Q: A methionine sits in a loop of the target, a bacterial RNA-binding protein, just before two acidic residues. What makes a nanobody better against the surface around it?

The target sequence: MNTIIINQEPVELFKILKFEGIVGSGGEAKMVISEGLVKVNGEVETQKRKKVVSGDTIEFMDESYNVTLGE

The starting nanobody: EVQLVESGGGVVQPGRSLRLSCAASGFTSRMYYMHWVRQAPGKGLEWIGNIMLNTPIDYNPSLKSLVTISRDDSTNTLYLQMNSLRAEDTAIYYCARQKTFNGPFDYWGKGTLVTVSS

A: Every structure here is a model, and gains or losses in binding are computed, not measured. Each variant is compared with the template, the best design so far. Numbering is sequential along each chain, with no antibody scheme.

Q: What does p.Lys99Trp/p.Thr100Phe do in CDR3?

A: It underperforms in silico. In the template, Lys99 forms a salt bridge with target Glu63, and Thr100 rests on target Ile22. The variant has no reliable pose, so lost charge and added bulk are only possible causes.

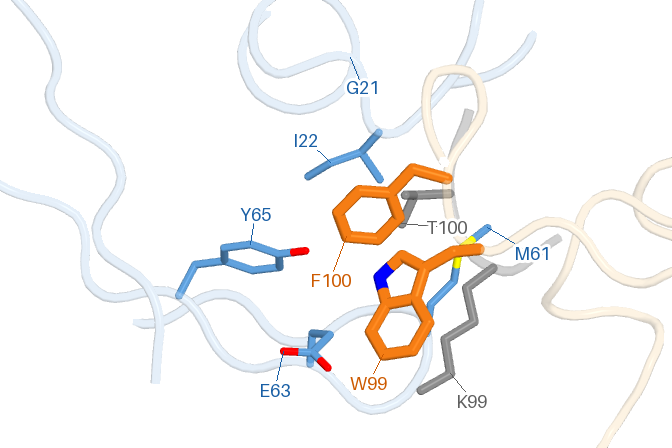
Mutations p.Lys99Trp/p.Thr100Phe near target Ile22 and Glu63, with old side chains gray, new ones orange and target residues blue. Each close-up shows one of several predicted models, with close polar atoms joined by dashes; a bond that most other predictions lack is treated as absent in the text.

Q: And p.Phe101Val/p.Asn102Asp, further along that loop?

A: Predicted binding diminishes sharply. Binder Phe101 and Asn102 hydrogen-bond to the target's loop backbone from Glu20 to Ile22, and Phe101 lies against target Val23 and Gly24. The variant cannot be placed confidently; valine may cover too little, and aspartate may repel target Glu20.

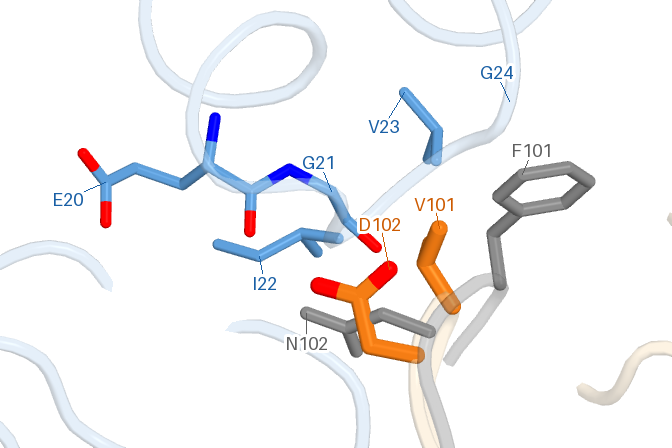
Mutations p.Phe101Val/p.Asn102Asp, laid onto the template's pose beside target Glu20 through Gly24.

Q: What about p.Thr100Trp/p.Phe101Glu?

A: It underperforms badly in silico. The original pair covers target Ile22, Val23 and Gly24, a largely nonpolar patch that probably suits a carboxylate poorly, though no dependable pose shows this.

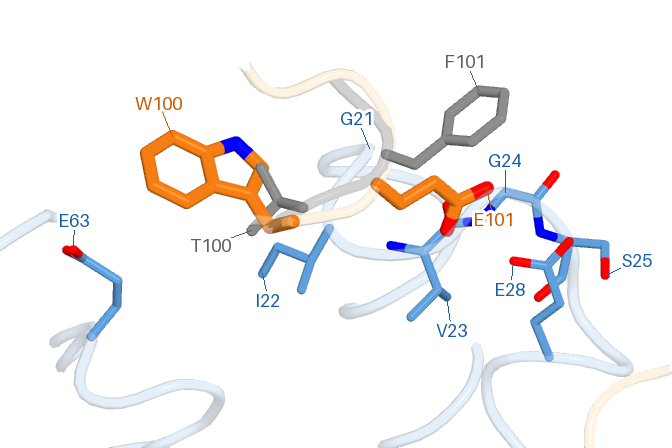
Mutations p.Thr100Trp/p.Phe101Glu, overlaid on the template's pose near target Ile22, Val23 and Gly24.

Q: How does p.Met31Asp/p.Phe101Tyr fare?

A: It outperforms in silico and becomes the template. In CDR1, binder Met31 only grazes target Leu37 and Met61, whereas Asp31 settles against Leu37. Tyr101 keeps phenylalanine's contacts, while binder Lys99 gains target Met61 and Thr100 gains target Phe60. Either mutation could be responsible.

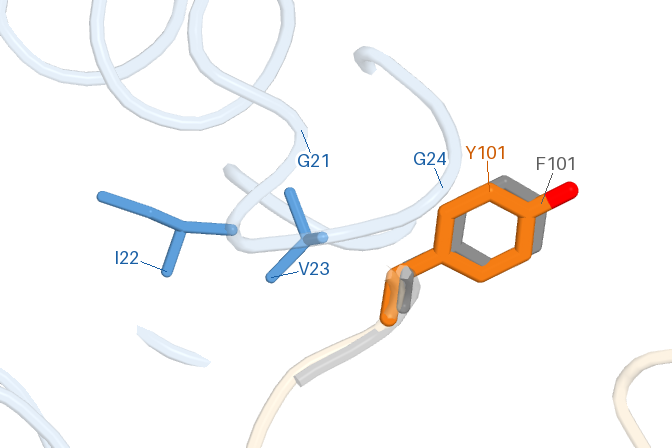
Mutation p.Phe101Tyr beside target Gly21 through Gly24.

Q: In CDR2, what comes of p.Met52Tyr/p.Ile57His?

A: It is predicted to diminish binding greatly. Binder Met52 touches target Val32, and Ile57 touches target Glu28. Rigid rings may fit worse than these aliphatic chains, but the variant's placement is uncertain.

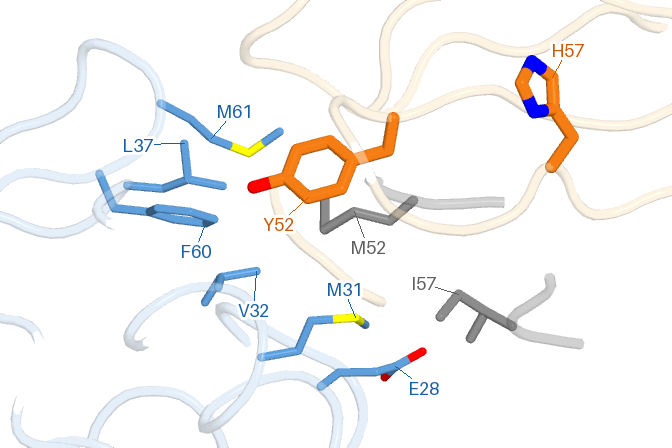
Mutations p.Met52Tyr/p.Ile57His near target Glu28, Met31 and Val32.

Q: And p.Asp31Met/p.Leu53Ala?

A: This variant underperforms in silico. Leu53 in CDR2 lies against target Met31, Glu35 and Leu37, but alanine only brushes Leu37, and the binder's restored Met31 makes glancing contacts. Binder Tyr32 gains a hydrogen bond to target Asp62, while Thr100 loses target Phe60. Reduced helix coverage is a plausible cause.

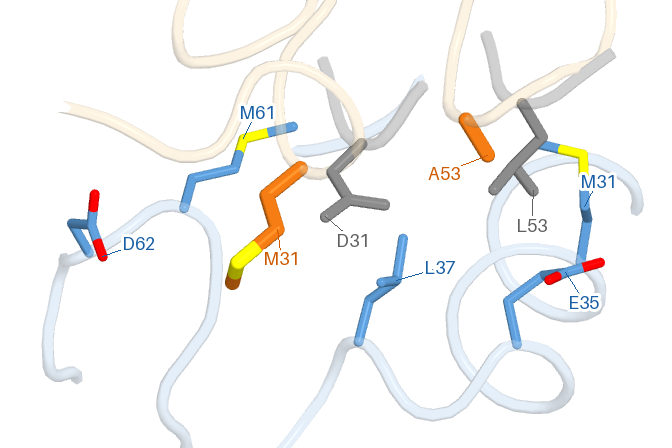
Mutations p.Asp31Met/p.Leu53Ala near target Met31, Glu35 and Leu37.

Q: What about p.Asp31Met/p.Pro56Ser?

A: It is predicted to boost binding, and both mutations enter the template. Binder Met31 reaches target Met61 as well as Leu37. In CDR2, Pro56 has no stable contact, whereas serine hydrogen-bonds to target Glu28. Binder Met52 also meets Glu28, although Ile57 leaves it and Leu53 leaves target Glu35. The new bond may help, but its effect is not isolated.

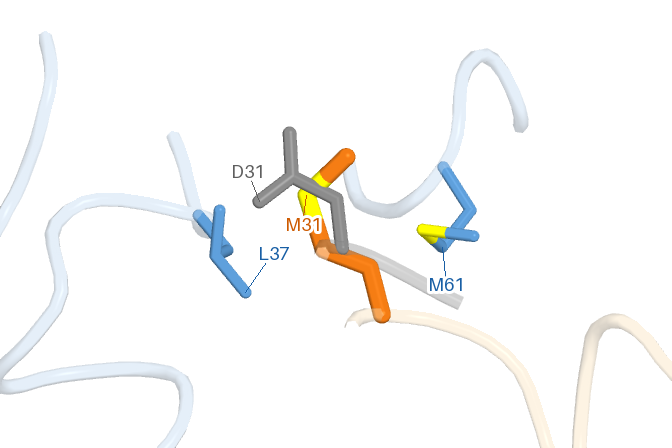
Mutation p.Asp31Met beside target Leu37 and Met61.

Q: How does p.Thr55Val/p.Ser56Gly compare?

A: It underperforms the template in silico. Valine sits against target Glu28 and Met31, where threonine only skims Met31, but glycine gives up the Glu28 hydrogen bond. Binder Lys99 also loses its salt bridge, and binder Met31 loses target Met61. These losses seem to outweigh the added packing.

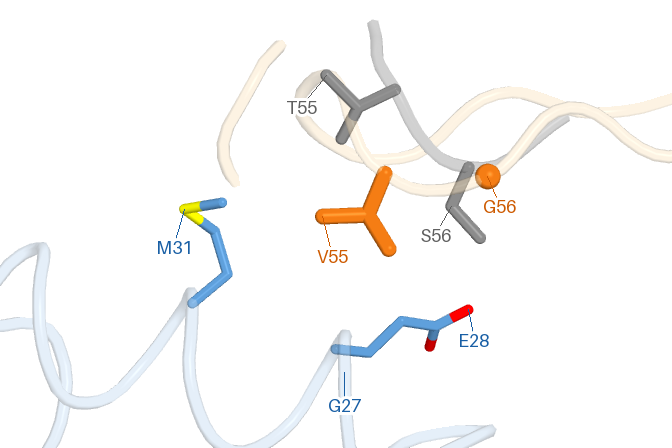
Mutations p.Thr55Val/p.Ser56Gly near target Gly27, Glu28 and Met31.

Q: Back in CDR3, what does p.Lys99Trp/p.Asn102Tyr do?

A: Binding is predicted to diminish steeply. Binder Lys99 contacts target Met61 and Glu63, and Asn102 bonds to the backbone of target Glu20 and Gly21. Large aromatics may disrupt both polar anchors, though no trustworthy pose emerges.

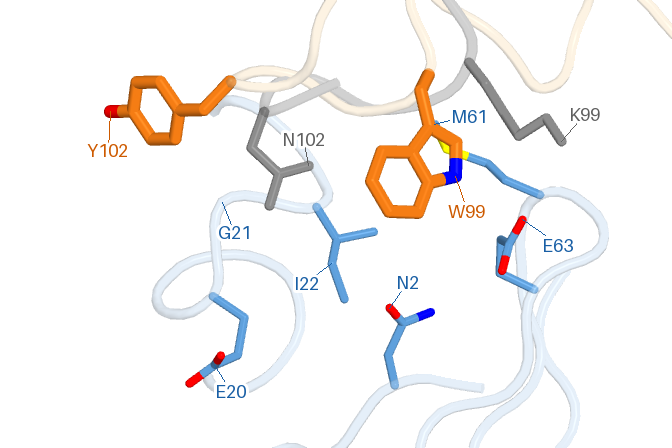
Mutations p.Lys99Trp/p.Asn102Tyr near target Glu20, Gly21, Met61 and Glu63.

Q: And p.Thr55Phe/p.Lys99Leu?

A: In silico, it underperforms by a wide margin. Leucine cannot replace lysine's salt bridge to target Glu63, and phenylalanine might crowd target Met31, which threonine hardly reaches. Without a settled pose, both remain inferences.

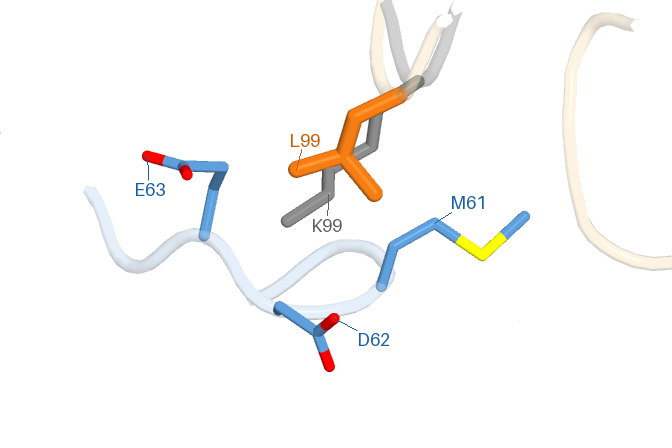
Mutation p.Lys99Leu beside target Met61, Asp62 and Glu63.

Q: What happens with p.Leu53Lys/p.Ser56Asn?

A: It is predicted to diminish binding severely. Lysine brings a charge where leucine meets the target's nonpolar Met31, and asparagine may be too long to reproduce serine's bond to target Glu28. The variant's own contacts are unresolved.

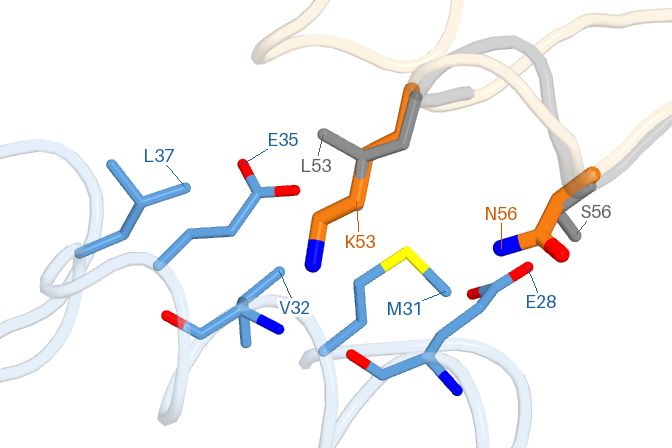
Mutations p.Leu53Lys/p.Ser56Asn, laid onto the template's pose near target Glu28 and Met31.

Q: What about p.Thr55Ser/p.Thr100Phe?

A: It underperforms in silico. Phe100 keeps target Ile22 and Phe60 and adds Met61 and Glu63, while Ser55 makes no lasting contact. The CDR2 backbone now bonds to target Glu28, but Ser56 loses its own bond there, and Leu53 leaves target Met31. Gains in one loop may come at another's expense.

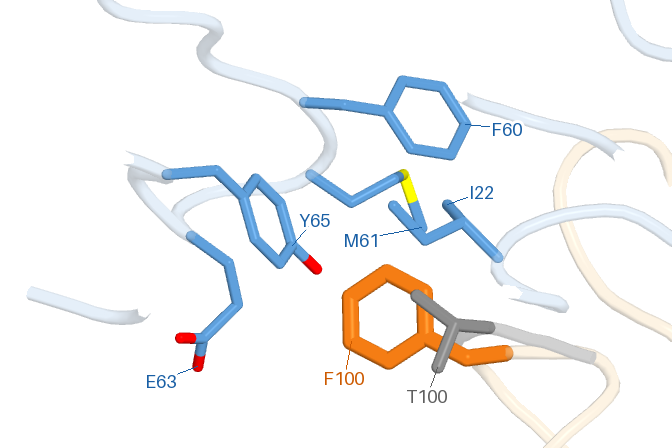
Mutation p.Thr100Phe among target Ile22, Phe60, Met61 and Glu63.

Q: How does p.Tyr33Phe/p.Tyr101Ala fare?

A: It underperforms heavily in silico. Tyr33 in CDR1 hydrogen-bonds to target Glu28 and the Gly24 backbone, and phenylalanine lacks its hydroxyl. Alanine removes the ring beside target Val23 and Gly24. Either loss could matter, and no convincing pose is found.

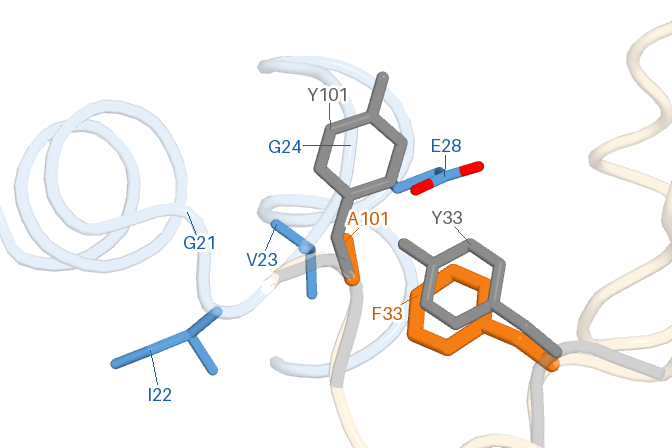
Mutations p.Tyr33Phe/p.Tyr101Ala near target Val23, Gly24 and Glu28.

Q: And p.Thr55Glu/p.Tyr101Ile?

A: Predicted binding is greatly diminished. Glutamate replaces a lightly engaged threonine near the target's acidic helix, and branched isoleucine may not lie along target Val23 and Gly24 as a ring does. The model is too uncertain to confirm either idea.

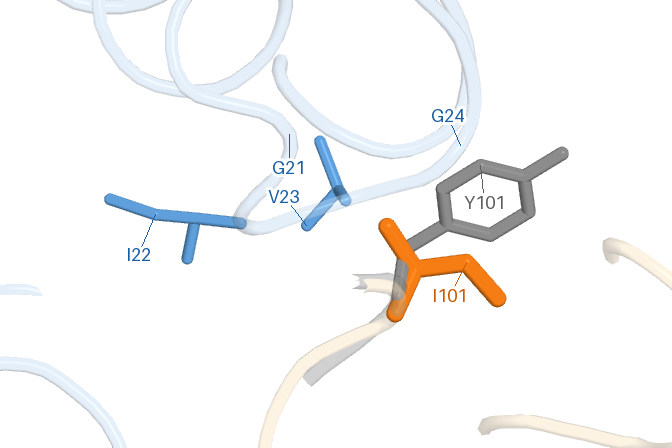
Mutation p.Tyr101Ile beside target Gly21 through Gly24.

Q: What does p.Lys99Arg/p.Tyr101Ser do?

A: It strongly underperforms in silico. Arginine keeps the charge but trades lysine's salt bridge and packing for a hydrogen bond to the backbone of target Met61. Ser101 retains target Ile22 and Val23 but loses Gly24. Charge and backbone pairing alone appear insufficient.

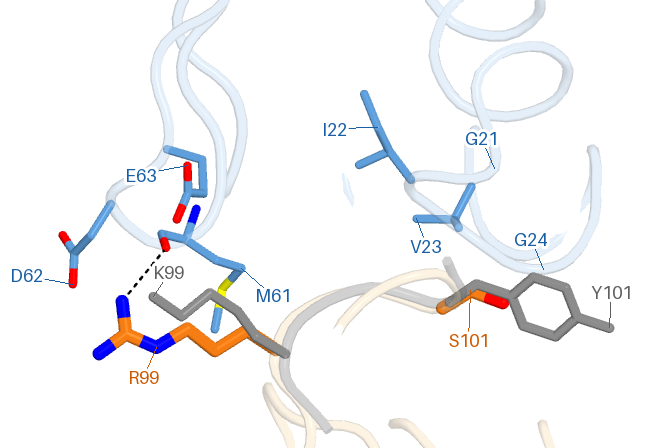
Mutations p.Lys99Arg/p.Tyr101Ser near target Ile22, Gly24, Met61 and Glu63.

Q: What about p.Tyr32Trp/p.Leu53Phe?

A: The pair is predicted to boost binding and joins the template. Trp32 in CDR1 rests on target Met61, as tyrosine does. Phe53 extends leucine's contact with target Met31 to Val32 and Glu35, and Tyr101 gains a backbone bond to target Gly21. Broader aromatic coverage may explain this, though neither mutation is assessed alone.

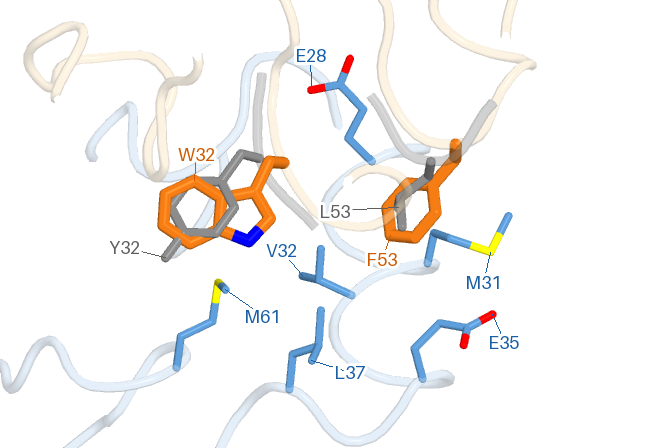
Mutations p.Tyr32Trp/p.Leu53Phe near target Met31, Val32, Glu35 and Met61.

Q: And p.Arg30Lys/p.Tyr101Phe?

A: It underperforms in silico. Arg30 in CDR1 forms a salt bridge with target Glu35, whereas lysine, perhaps for lack of reach, finds no steady partner. Phe101 keeps the loop packing but loses the bond to target Gly21, and binder Phe53 loses contact with Glu35.

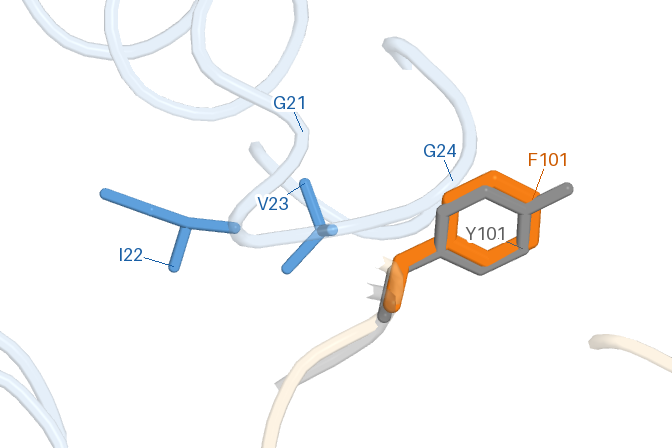
Mutation p.Tyr101Phe beside target Gly21 through Gly24.

Q: Which design ranks highest overall?

A: The one carrying p.Tyr32Trp/p.Leu53Phe/p.Pro56Ser/p.Phe101Tyr. It far outperforms the start in silico, and its interface is predicted with moderate confidence.

Its sequence: EVQLVESGGGVVQPGRSLRLSCAASGFTSRMWYMHWVRQAPGKGLEWIGNIMFNTSIDYNPSLKSLVTISRDDSTNTLYLQMNSLRAEDTAIYYCARQKTYNGPFDYWGKGTLVTVSS

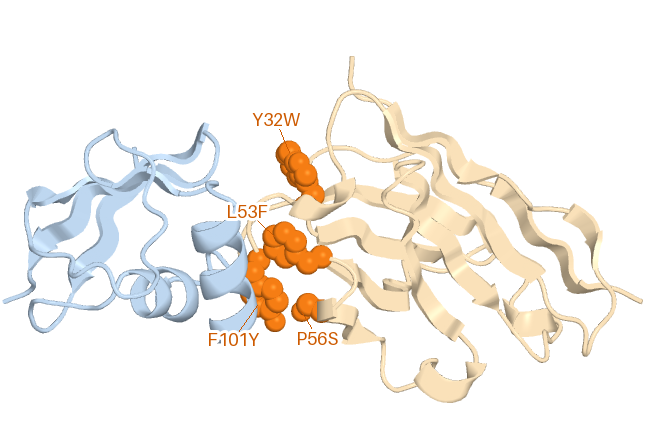
The whole final complex, with the target pale blue, the binder pale orange and side chains that differ from the start as orange spheres.

Q: What does this target want from a binder?

A: Along the target's loop from Glu20 to Gly24, the predictions favor backbone pairing by an aromatic residue at binder position 101 and asparagine at 102, with a compact threonine at 100. Around target Met61, they favor binder Trp32 and Lys99, the lysine also pairing with target Asp62 and Glu63.

On the helix, they favor hydroxyls at binder positions 33 and 56 for target Glu28, a large hydrophobic residue at 53 over target Met31 and Val32, and arginine at 30 for target Glu35.

They disfavor removing the ring at binder position 101, replacing Lys99, adding bulk at 100, or putting a tiny or charged residue at 53. Because the mutations come in pairs, each of these preferences remains an inference.